# A nanobody against a bacterial hydrolase-like domain

The target, a bacterial KANL3/Tex30 alpha/beta hydrolase-like domain: MAGGHSFSGRMTSNAAAEAPLPNVQGIVFFSFPLHPAGKPGVERADHLDEVTVPMLFLSGTRDDLGHLDLLEPVVEKHPQATLHLIETADHGFKILKRTRKSDEDVYAELARVLVQWTTQIS

The starting nanobody (VHH): QVQLQESGGGLVQAGGSLRLSCAASGRAGALPLVGWFRQAPGKEREFVAAVNLLLGTTYYADSVKGRFTISRDNAKNTVFLQMNSLKPEDTAVYYCAGSNISRDPREPERYKYWGKGTQVTVSS

Computed backbone of the complex, before any changes:
Amino acid sequence: MAGGHSFSGRMTSNAAAEAPLPNVQGIVFFSFPLHPAGKPGVERADHLDEVTVPMLFLSGTRDDLGHLDLLEPVVEKHPQATLHLIETADHGFKILKRTRKSDEDVYAELARVLVQWTTQIS
Amino acid sequence: QVQLQESGGGLVQAGGSLRLSCAASGRAGALPLVGWFRQAPGKEREFVAAVNLLLGTTYYADSVKGRFTISRDNAKNTVFLQMNSLKPEDTAVYYCAGSNISRDPREPERYKYWGKGTQVTVSS
């Protein structure tokens, strides 16, 4: 697996769009940075048409750099892409404990989802 | 291009059982949300059951809870709907549906991929 949080994850996908990454079977994005805060747009996802490996997006529902109304359509048009949403989480995966329905630790949930996704794409 | 194929429908007497299968094929991307919907003649399509394959969580309509069980075989990329204690009211075309977004499992508009359906007929 390759990937990363925010910018480093997106740069991994830019490299994969230009040429296959050796021994990389999938890319994981922790808070994919679709647009700058306050400047909504989807052009930072244009290269994803050229990524040939499965992609996992782990994103918060309050991420100011990846508003859901823009991120969801991007994921939906890419059959190799999967989006798992962390309710109430922001770009840094900070949650609103008062409104979040799950009491599972956010990083434990992220790890569990990643492991399960890896099993599904093997 | 993701393809879903249902199987296992048929004719059964009230009180009987059927097991529906939904096999996914196509690109290797995960379908982390798989659901079953049904539509009887003259009725709107309704939610039956769903599974979140990333969390393991299952969801059921109240009308089937305790009678139907959704499960999966990760090795075969197949989701099953075990339907027990069938009633004539369960008669419908059953559709398998999939989404690459793990949210809103009861909402048909969440699901991008749909099978062609399999007929289930329960006689009294």

The site centered on a target strand, Ala81 to Leu85, which paired with the backbone of the binder's CDR3. On one side, a helix presented acidic Glu72 and Glu76 to CDR3. On the other, a helix presented Val113, Gln116, Trp117 and Gln120 to CDR2 and CDR1. Both chains are numbered sequentially, without antibody numbering conventions.

Nothing here was measured: every structure and outcome was computed. Each candidate was built from, and compared with, the best design so far, called the parent.

## CDR2 and the Trp117 helix

The status of p.Leu54Glu/p.Leu55Tyr/p.Ile101Trp was a predicted affinity far below the parent's. Binder Leu54 had rested against target Val113, Gln116 and Trp117, Leu55 against His84, and Ile101 against Glu72, Glu76 and Leu83. The candidate could not be placed reliably. Burying a charge or crowding in larger rings may have been responsible.

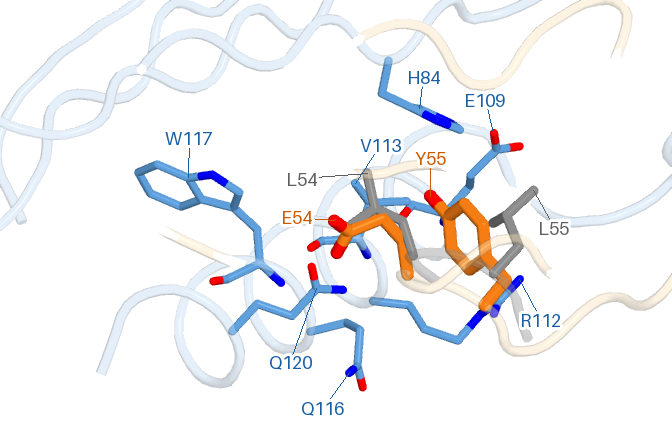
The p.Leu54Glu/p.Leu55Tyr swaps, laid onto the parent's pose near target His84, Val113 and Trp117, with old side chains gray, new ones orange and target residues blue. Throughout, dashed lines are the polar contacts of just the one model drawn; the discussion ignores those that don't recur across predictions.

With p.Gly29Ala/p.Leu54Thr/p.Ile101Lys in place, the binder was predicted to underperform the parent badly. Binder Gly29 had only grazed target Pro79 and Gln80, while the other swaps replaced well-seated hydrophobic side chains with polar ones. No dependable pose emerged to show which mattered.

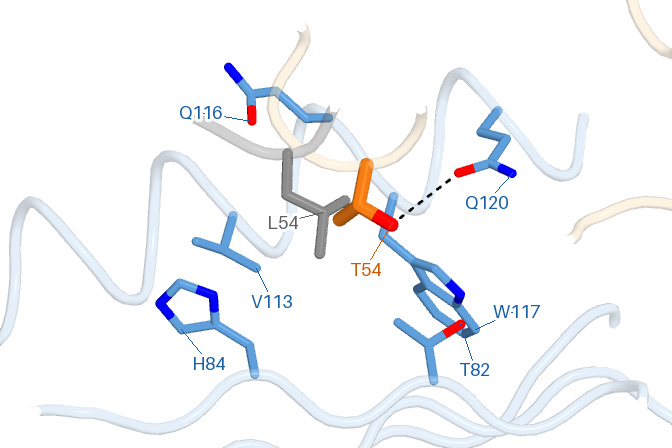
The p.Leu54Thr swap near target Val113, Gln116 and Trp117.

Against this target, p.Leu55Gly was predicted to be unfavorable. Binder Leu55 had covered target His84 and made a backbone hydrogen bond to Arg112. Glycine bonded to Gln116 instead, and neighboring Leu54 lost its contact with that residue. The leucine probably both buried surface and steadied the loop.

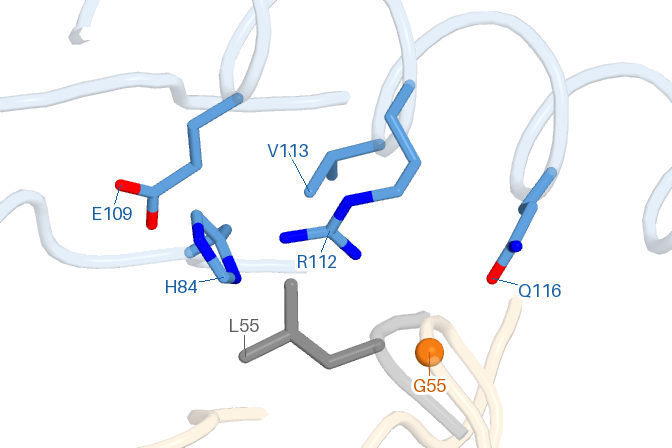
The p.Leu55Gly swap near target His84, Arg112 and Gln116.

## CDR3 and the neighboring loops

As a result of p.Ser99Arg, predicted affinity increased. Binder Ser99 had no lasting contact, whereas arginine formed salt bridges with target Glu72 and Glu76. A long, positive side chain suited this acidic helix, apparently outweighing the loss of binder Asn100's packing against target Val75. This candidate became the parent.

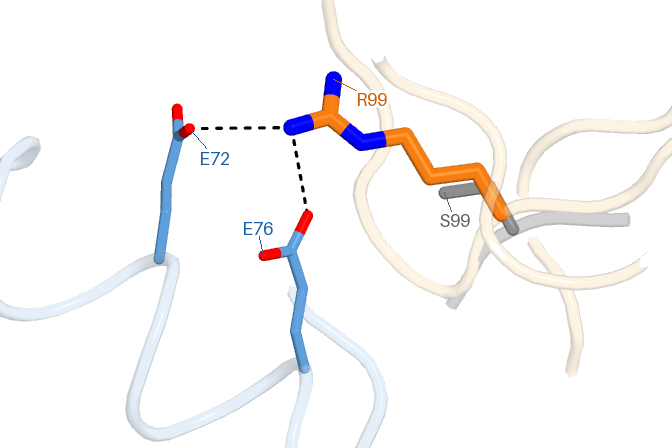
The p.Ser99Arg swap beside target Glu72 and Glu76.

According to the structural model, p.Gly29Phe/p.Leu54Phe/p.Asn100Arg increased binding. Binder Phe29 settled against target Pro79 and Gln80. Phe54 kept the leucine's contacts and extended to target Thr82, His84 and, through its backbone, Arg112. Arg100 preserved the asparagine's hydrogen bonds to the target backbone, added one at Glu76, and lay along Glu76 and Pro79. Each covered more surface, though their contributions could not be separated. All three were carried forward.

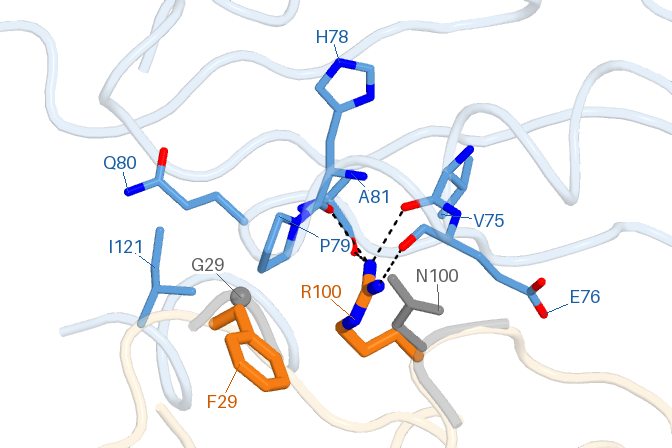
The p.Asn100Arg and p.Gly29Phe swaps near target Glu76, Pro79 and Gln80.

The p.Phe54Trp/p.Arg100Phe/p.Arg103Trp variant was predicted to engage the target far less strongly than the parent did. Binder Trp54 added contacts with target Leu56 and Gln120, but Phe100 gave up arginine's bonds to the target backbone between Val75 and Ala81. Trp103 touched target Glu87 without the former salt bridge. Extra aromatic surface seemingly could not offset lost polar pairing or possible crowding.

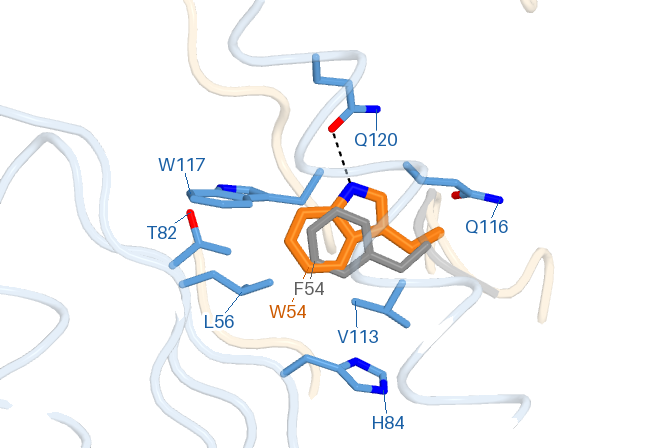
The p.Phe54Trp swap among target Leu56, His84, Trp117 and Gln120.

For p.Ile101Leu, predicted affinity was diminished relative to the parent. Both isomers touched target Glu72, Val75, Glu76 and Leu83, so the contacts did not explain the drop. Isoleucine's branching near the backbone may have fitted better, or favored the extended shape needed for strand pairing.

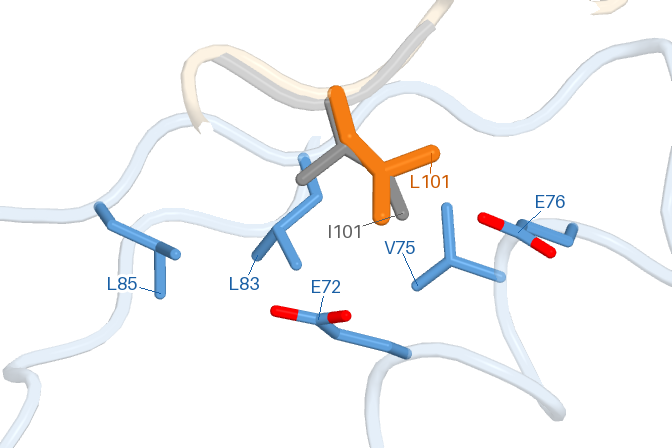
The p.Ile101Leu swap beside target Glu72, Val75, Glu76 and Leu83.

With p.Phe29Glu/p.Asn52Leu/p.Arg103Glu in place, the binder fell far short of the parent in the prediction. No trustworthy pose was found. Binder Asn52 had scarcely reached target His84, but the other swaps removed the ring beside target Pro79 and reversed the charge paired with Glu87. Repulsion from this acidic region was one plausible cause.

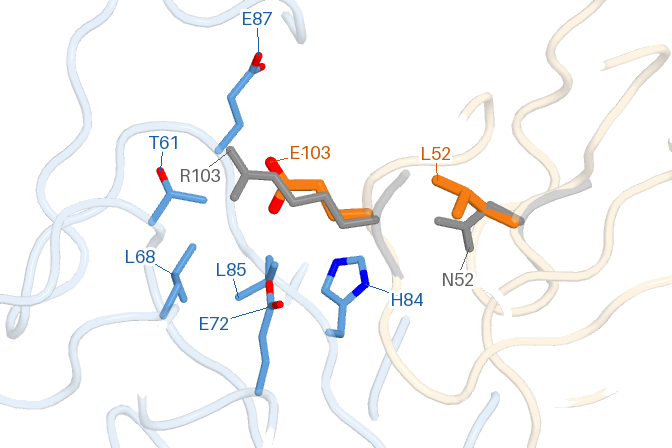
The p.Arg103Glu and p.Asn52Leu swaps near target His84, Leu85 and Glu87.

## The faces flanking the central strand

The predicted effect of p.Phe54Gly was strongly unfavorable. The binder's ring had spanned target Thr82, His84, Val113, Gln116 and Trp117; glycine kept only the backbone bond to Arg112. Binder Ala30 and Leu31 also lost hydrogen bonds, and Leu55 left target His84. The side chain therefore appeared to anchor both CDR1 and CDR2.

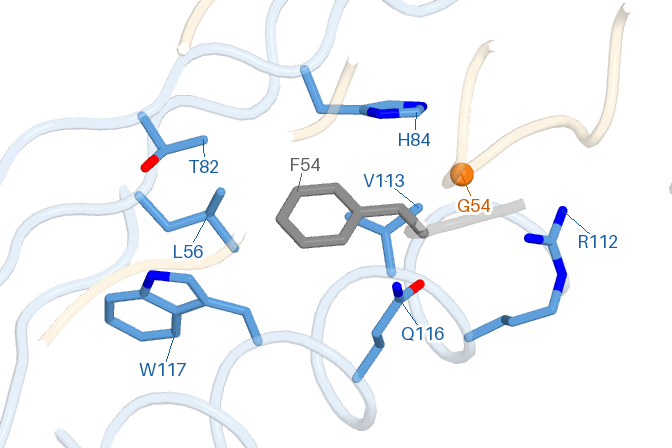
The p.Phe54Gly swap near target His84, Val113 and Trp117.

Following p.Arg99Leu/p.Ile101Tyr/p.Lys112Ser, predicted affinity decreased sharply. Binder Leu99 could not replace the salt bridges to target Glu72 and Glu76, Tyr101 lost Val75 and Glu76, and binder Ser112 hardly reached Glu76, where lysine had rested. Together, the swaps removed positive charge and packing from the acidic helix, which likely explained the decline.

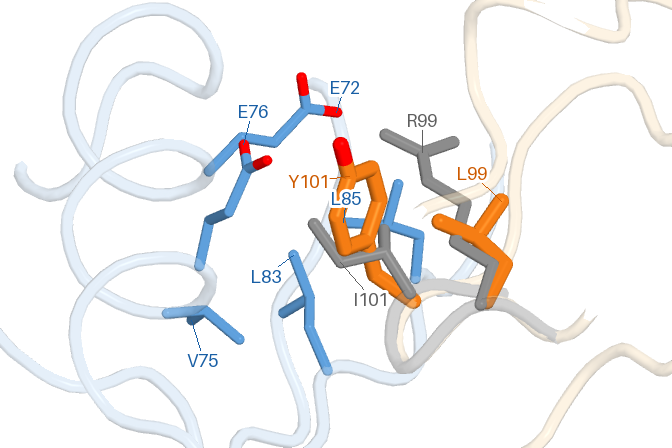
The p.Ile101Tyr and p.Arg99Leu swaps near target Glu72, Val75 and Glu76.

In the model, p.Phe29Val/p.Ala30Glu/p.Leu55Ala greatly decreased binding. Binder Val29 kept target Gln80 but lost Pro79, and Glu30 merely reproduced alanine's contacts. Ala55 only brushed target His84 and Arg112, while binder Phe54 slipped off Trp117. Shrinking the hydrophobic side chains probably loosened this side of the interface.

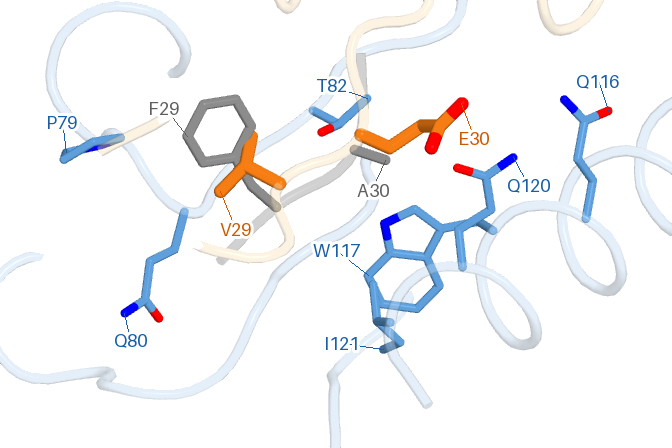
The p.Ala30Glu and p.Phe29Val swaps near target Pro79, Gln80, Thr82 and Gln120.

## CDR1 and the Pro79 loop

The p.Pro32Val variant was predicted to engage the target more strongly than the parent did. Valine touched target Thr82 just as proline had, but binder Arg27 now reached target Pro79, and Phe29 reached target Pro54 and Gln120. Binder Ala30 and Leu31 let go of Gln120, and Leu55 lost its bond to target Arg112. Removing proline's backbone constraint may have let CDR1 settle more favorably. This became the parent.

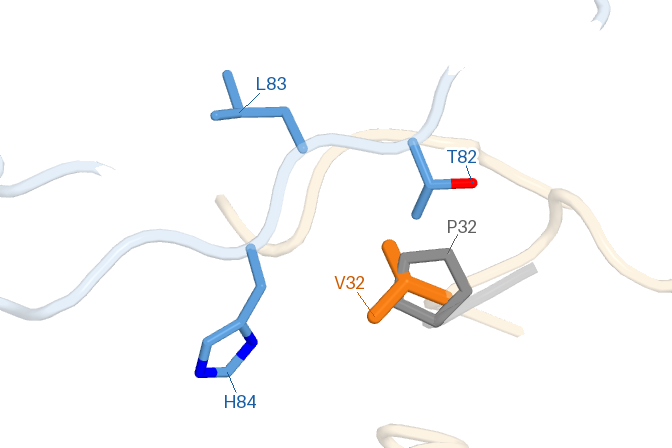
The p.Pro32Val swap beside target Thr82, Leu83 and His84.

With p.Phe29His, predicted affinity was essentially retained from the parent. The binder's histidine lost target Gln80 but still lay against Pro54, Gln120 and Ile121, suggesting that a flat ring could serve here even when polar. The parent kept Phe29.

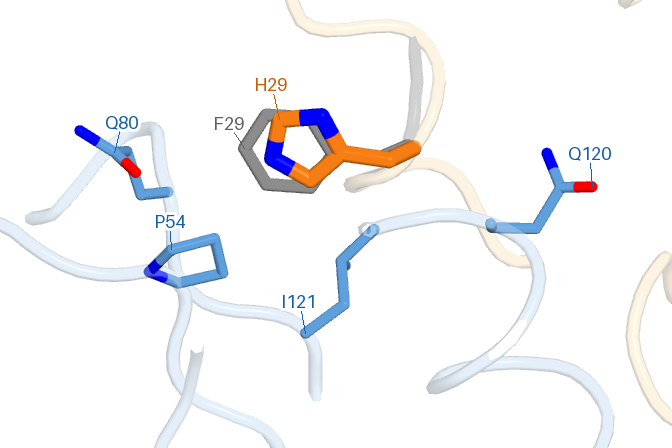
The p.Phe29His swap among target Pro54, Gln80, Gln120 and Ile121.

Carrying p.Arg100Thr, the binder roughly matched the parent in the prediction. Of arginine's extensive contacts with the target, threonine kept only the backbone pairing with Leu83. Binder Arg99 and Lys112 made new bonds to target Glu76, perhaps compensating. The long side chain thus seemed dispensable, though the parent retained it.

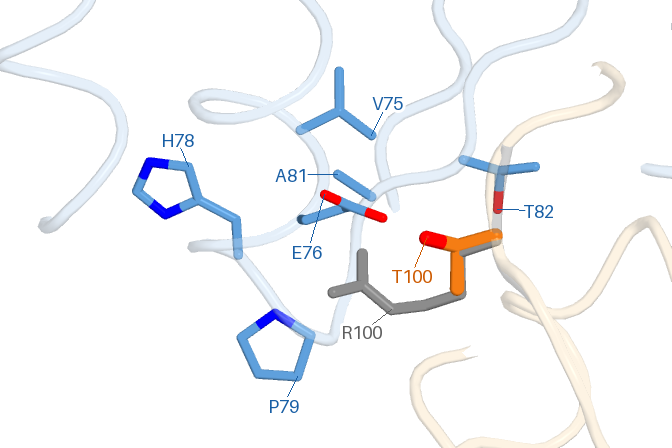
The p.Arg100Thr swap near target Glu76, His78, Pro79 and Ala81.

## Along the strand and its borders

The combination p.Leu55Ser/p.Ile101Val/p.Ser102Ile was predicted to be highly unfavorable, and its placement was uncertain. It shortened binder side chains that had met target His84 and Leu83. It also removed Ser102's hydroxyl, the likely donor to the backbone of target Leu85. Any of these could have undermined the fit.

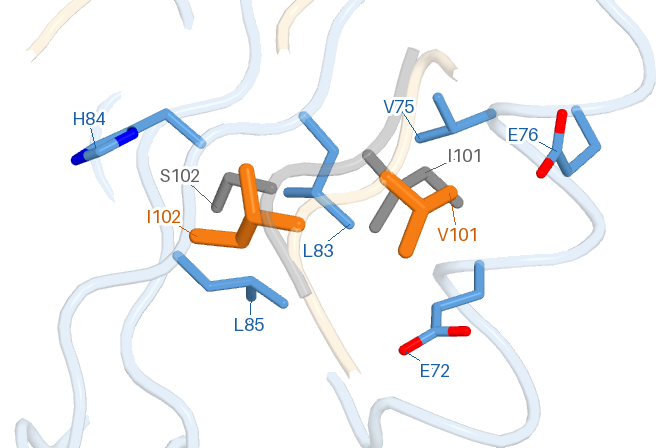
The p.Ile101Val/p.Ser102Ile swaps, laid onto the parent's pose near target Leu83, His84 and Leu85.

As a result of p.Phe29Leu/p.Ile101Leu/p.Arg103Ala, predicted affinity dropped steeply, with no reliable pose to inspect. The candidate repeated a swap at 101 that had been costly alone. It also removed the binder's ring at 29 and Arg103, which had lain against target Leu68 and Leu85 while pairing with Glu87.

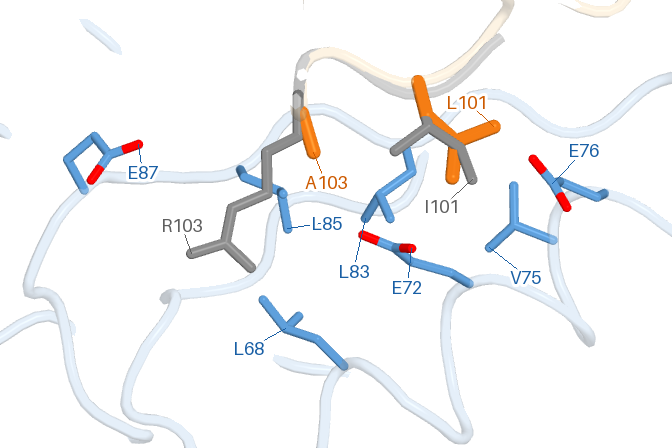
The p.Ile101Leu and p.Arg103Ala swaps near target Leu68, Leu83, Leu85 and Glu87.

According to the model, p.Ala30Met decreased binding. Methionine kept the backbone bond to target Thr82 and reached Gln80, but binder Phe29 lost Gln80 and Arg27 lost Pro79. Despite new polar contacts elsewhere, the longer side chain apparently displaced its neighbors at a net cost.

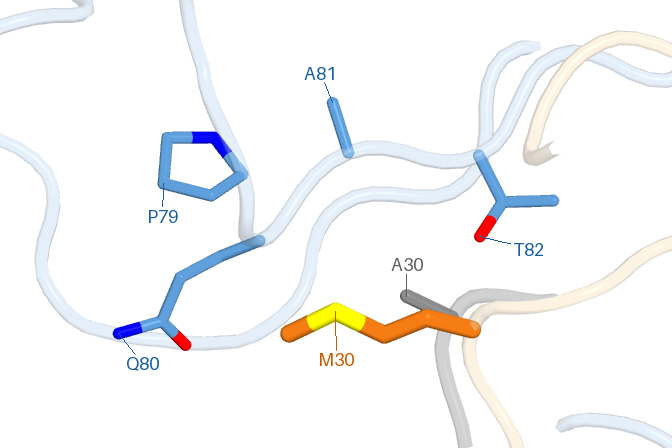
The p.Ala30Met swap near target Pro79, Gln80 and Thr82.

The p.Phe29Tyr/p.Phe54His/p.Arg100Val variant was predicted to engage the target about as strongly as the parent did. Binder Tyr29 preserved phenylalanine's contacts. His54 lost target Thr82, Gln116 and Trp117, but stayed against Val113 and gained a hydrogen bond to His84, possibly offsetting those losses. Val100 touched target Glu76 and remained paired with Leu83. The parent was unchanged.

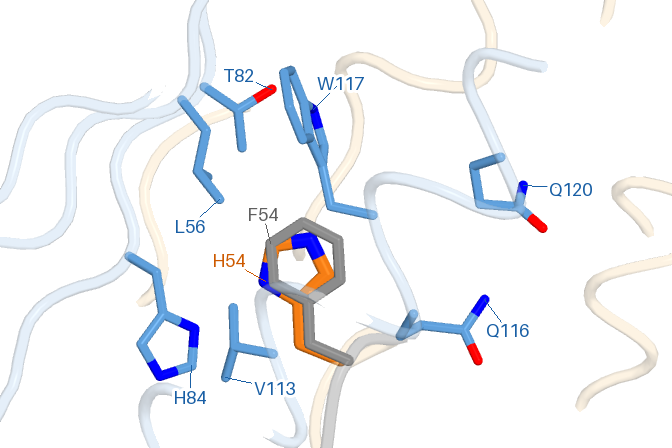
The p.Phe54His swap near target His84, Val113 and Trp117.

## The interface as a whole

The best design carried p.Gly29Phe/p.Pro32Val/p.Leu54Phe/p.Ser99Arg/p.Asn100Arg. It had a confidently modelled interface and was predicted to bind far better than the starting nanobody.

Its sequence: QVQLQESGGGLVQAGGSLRLSCAASGRAFALVLVGWFRQAPGKEREFVAAVNLFLGTTYYADSVKGRFTISRDNAKNTVFLQMNSLKPEDTAVYYCAGRRISRDPREPERYKYWGKGTQVTVSS

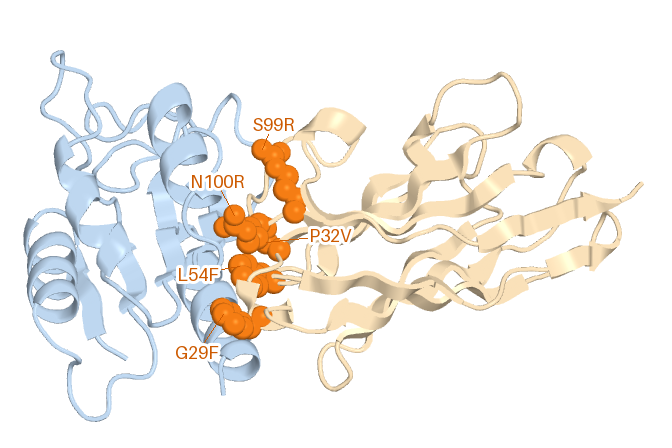
The final complex, with the target pale blue, the binder pale orange and side chains that differ from the start as orange spheres.

The predictions favored a binder whose backbone at 100 and 102 paired with target Leu83, with isoleucine between them at 101; even leucine was poorer there. Position 100 accepted arginine, threonine or, alongside other swaps, valine. Arginine at binder 99 suited the target's acidic helix. Arg103, facing target Glu87, and Ser102 were worth keeping, although neither was tested alone.

Across the strand, the models favored a medium-sized ring at binder 54, phenylalanine or possibly histidine, over target His84 and Val113, with Leu55 beside it. In CDR1 they favored a flat ring at 29 against target Pro54 and Ile121, a small residue at 30, and valine over proline at 32.

They disfavored stripping the side chains from binder 54 or 55, lengthening 30 and altering 101. Acidic swaps appeared only in combinations that fared poorly. Added contacts alone did not ensure better predicted binding, since a swap could also unseat its neighbors.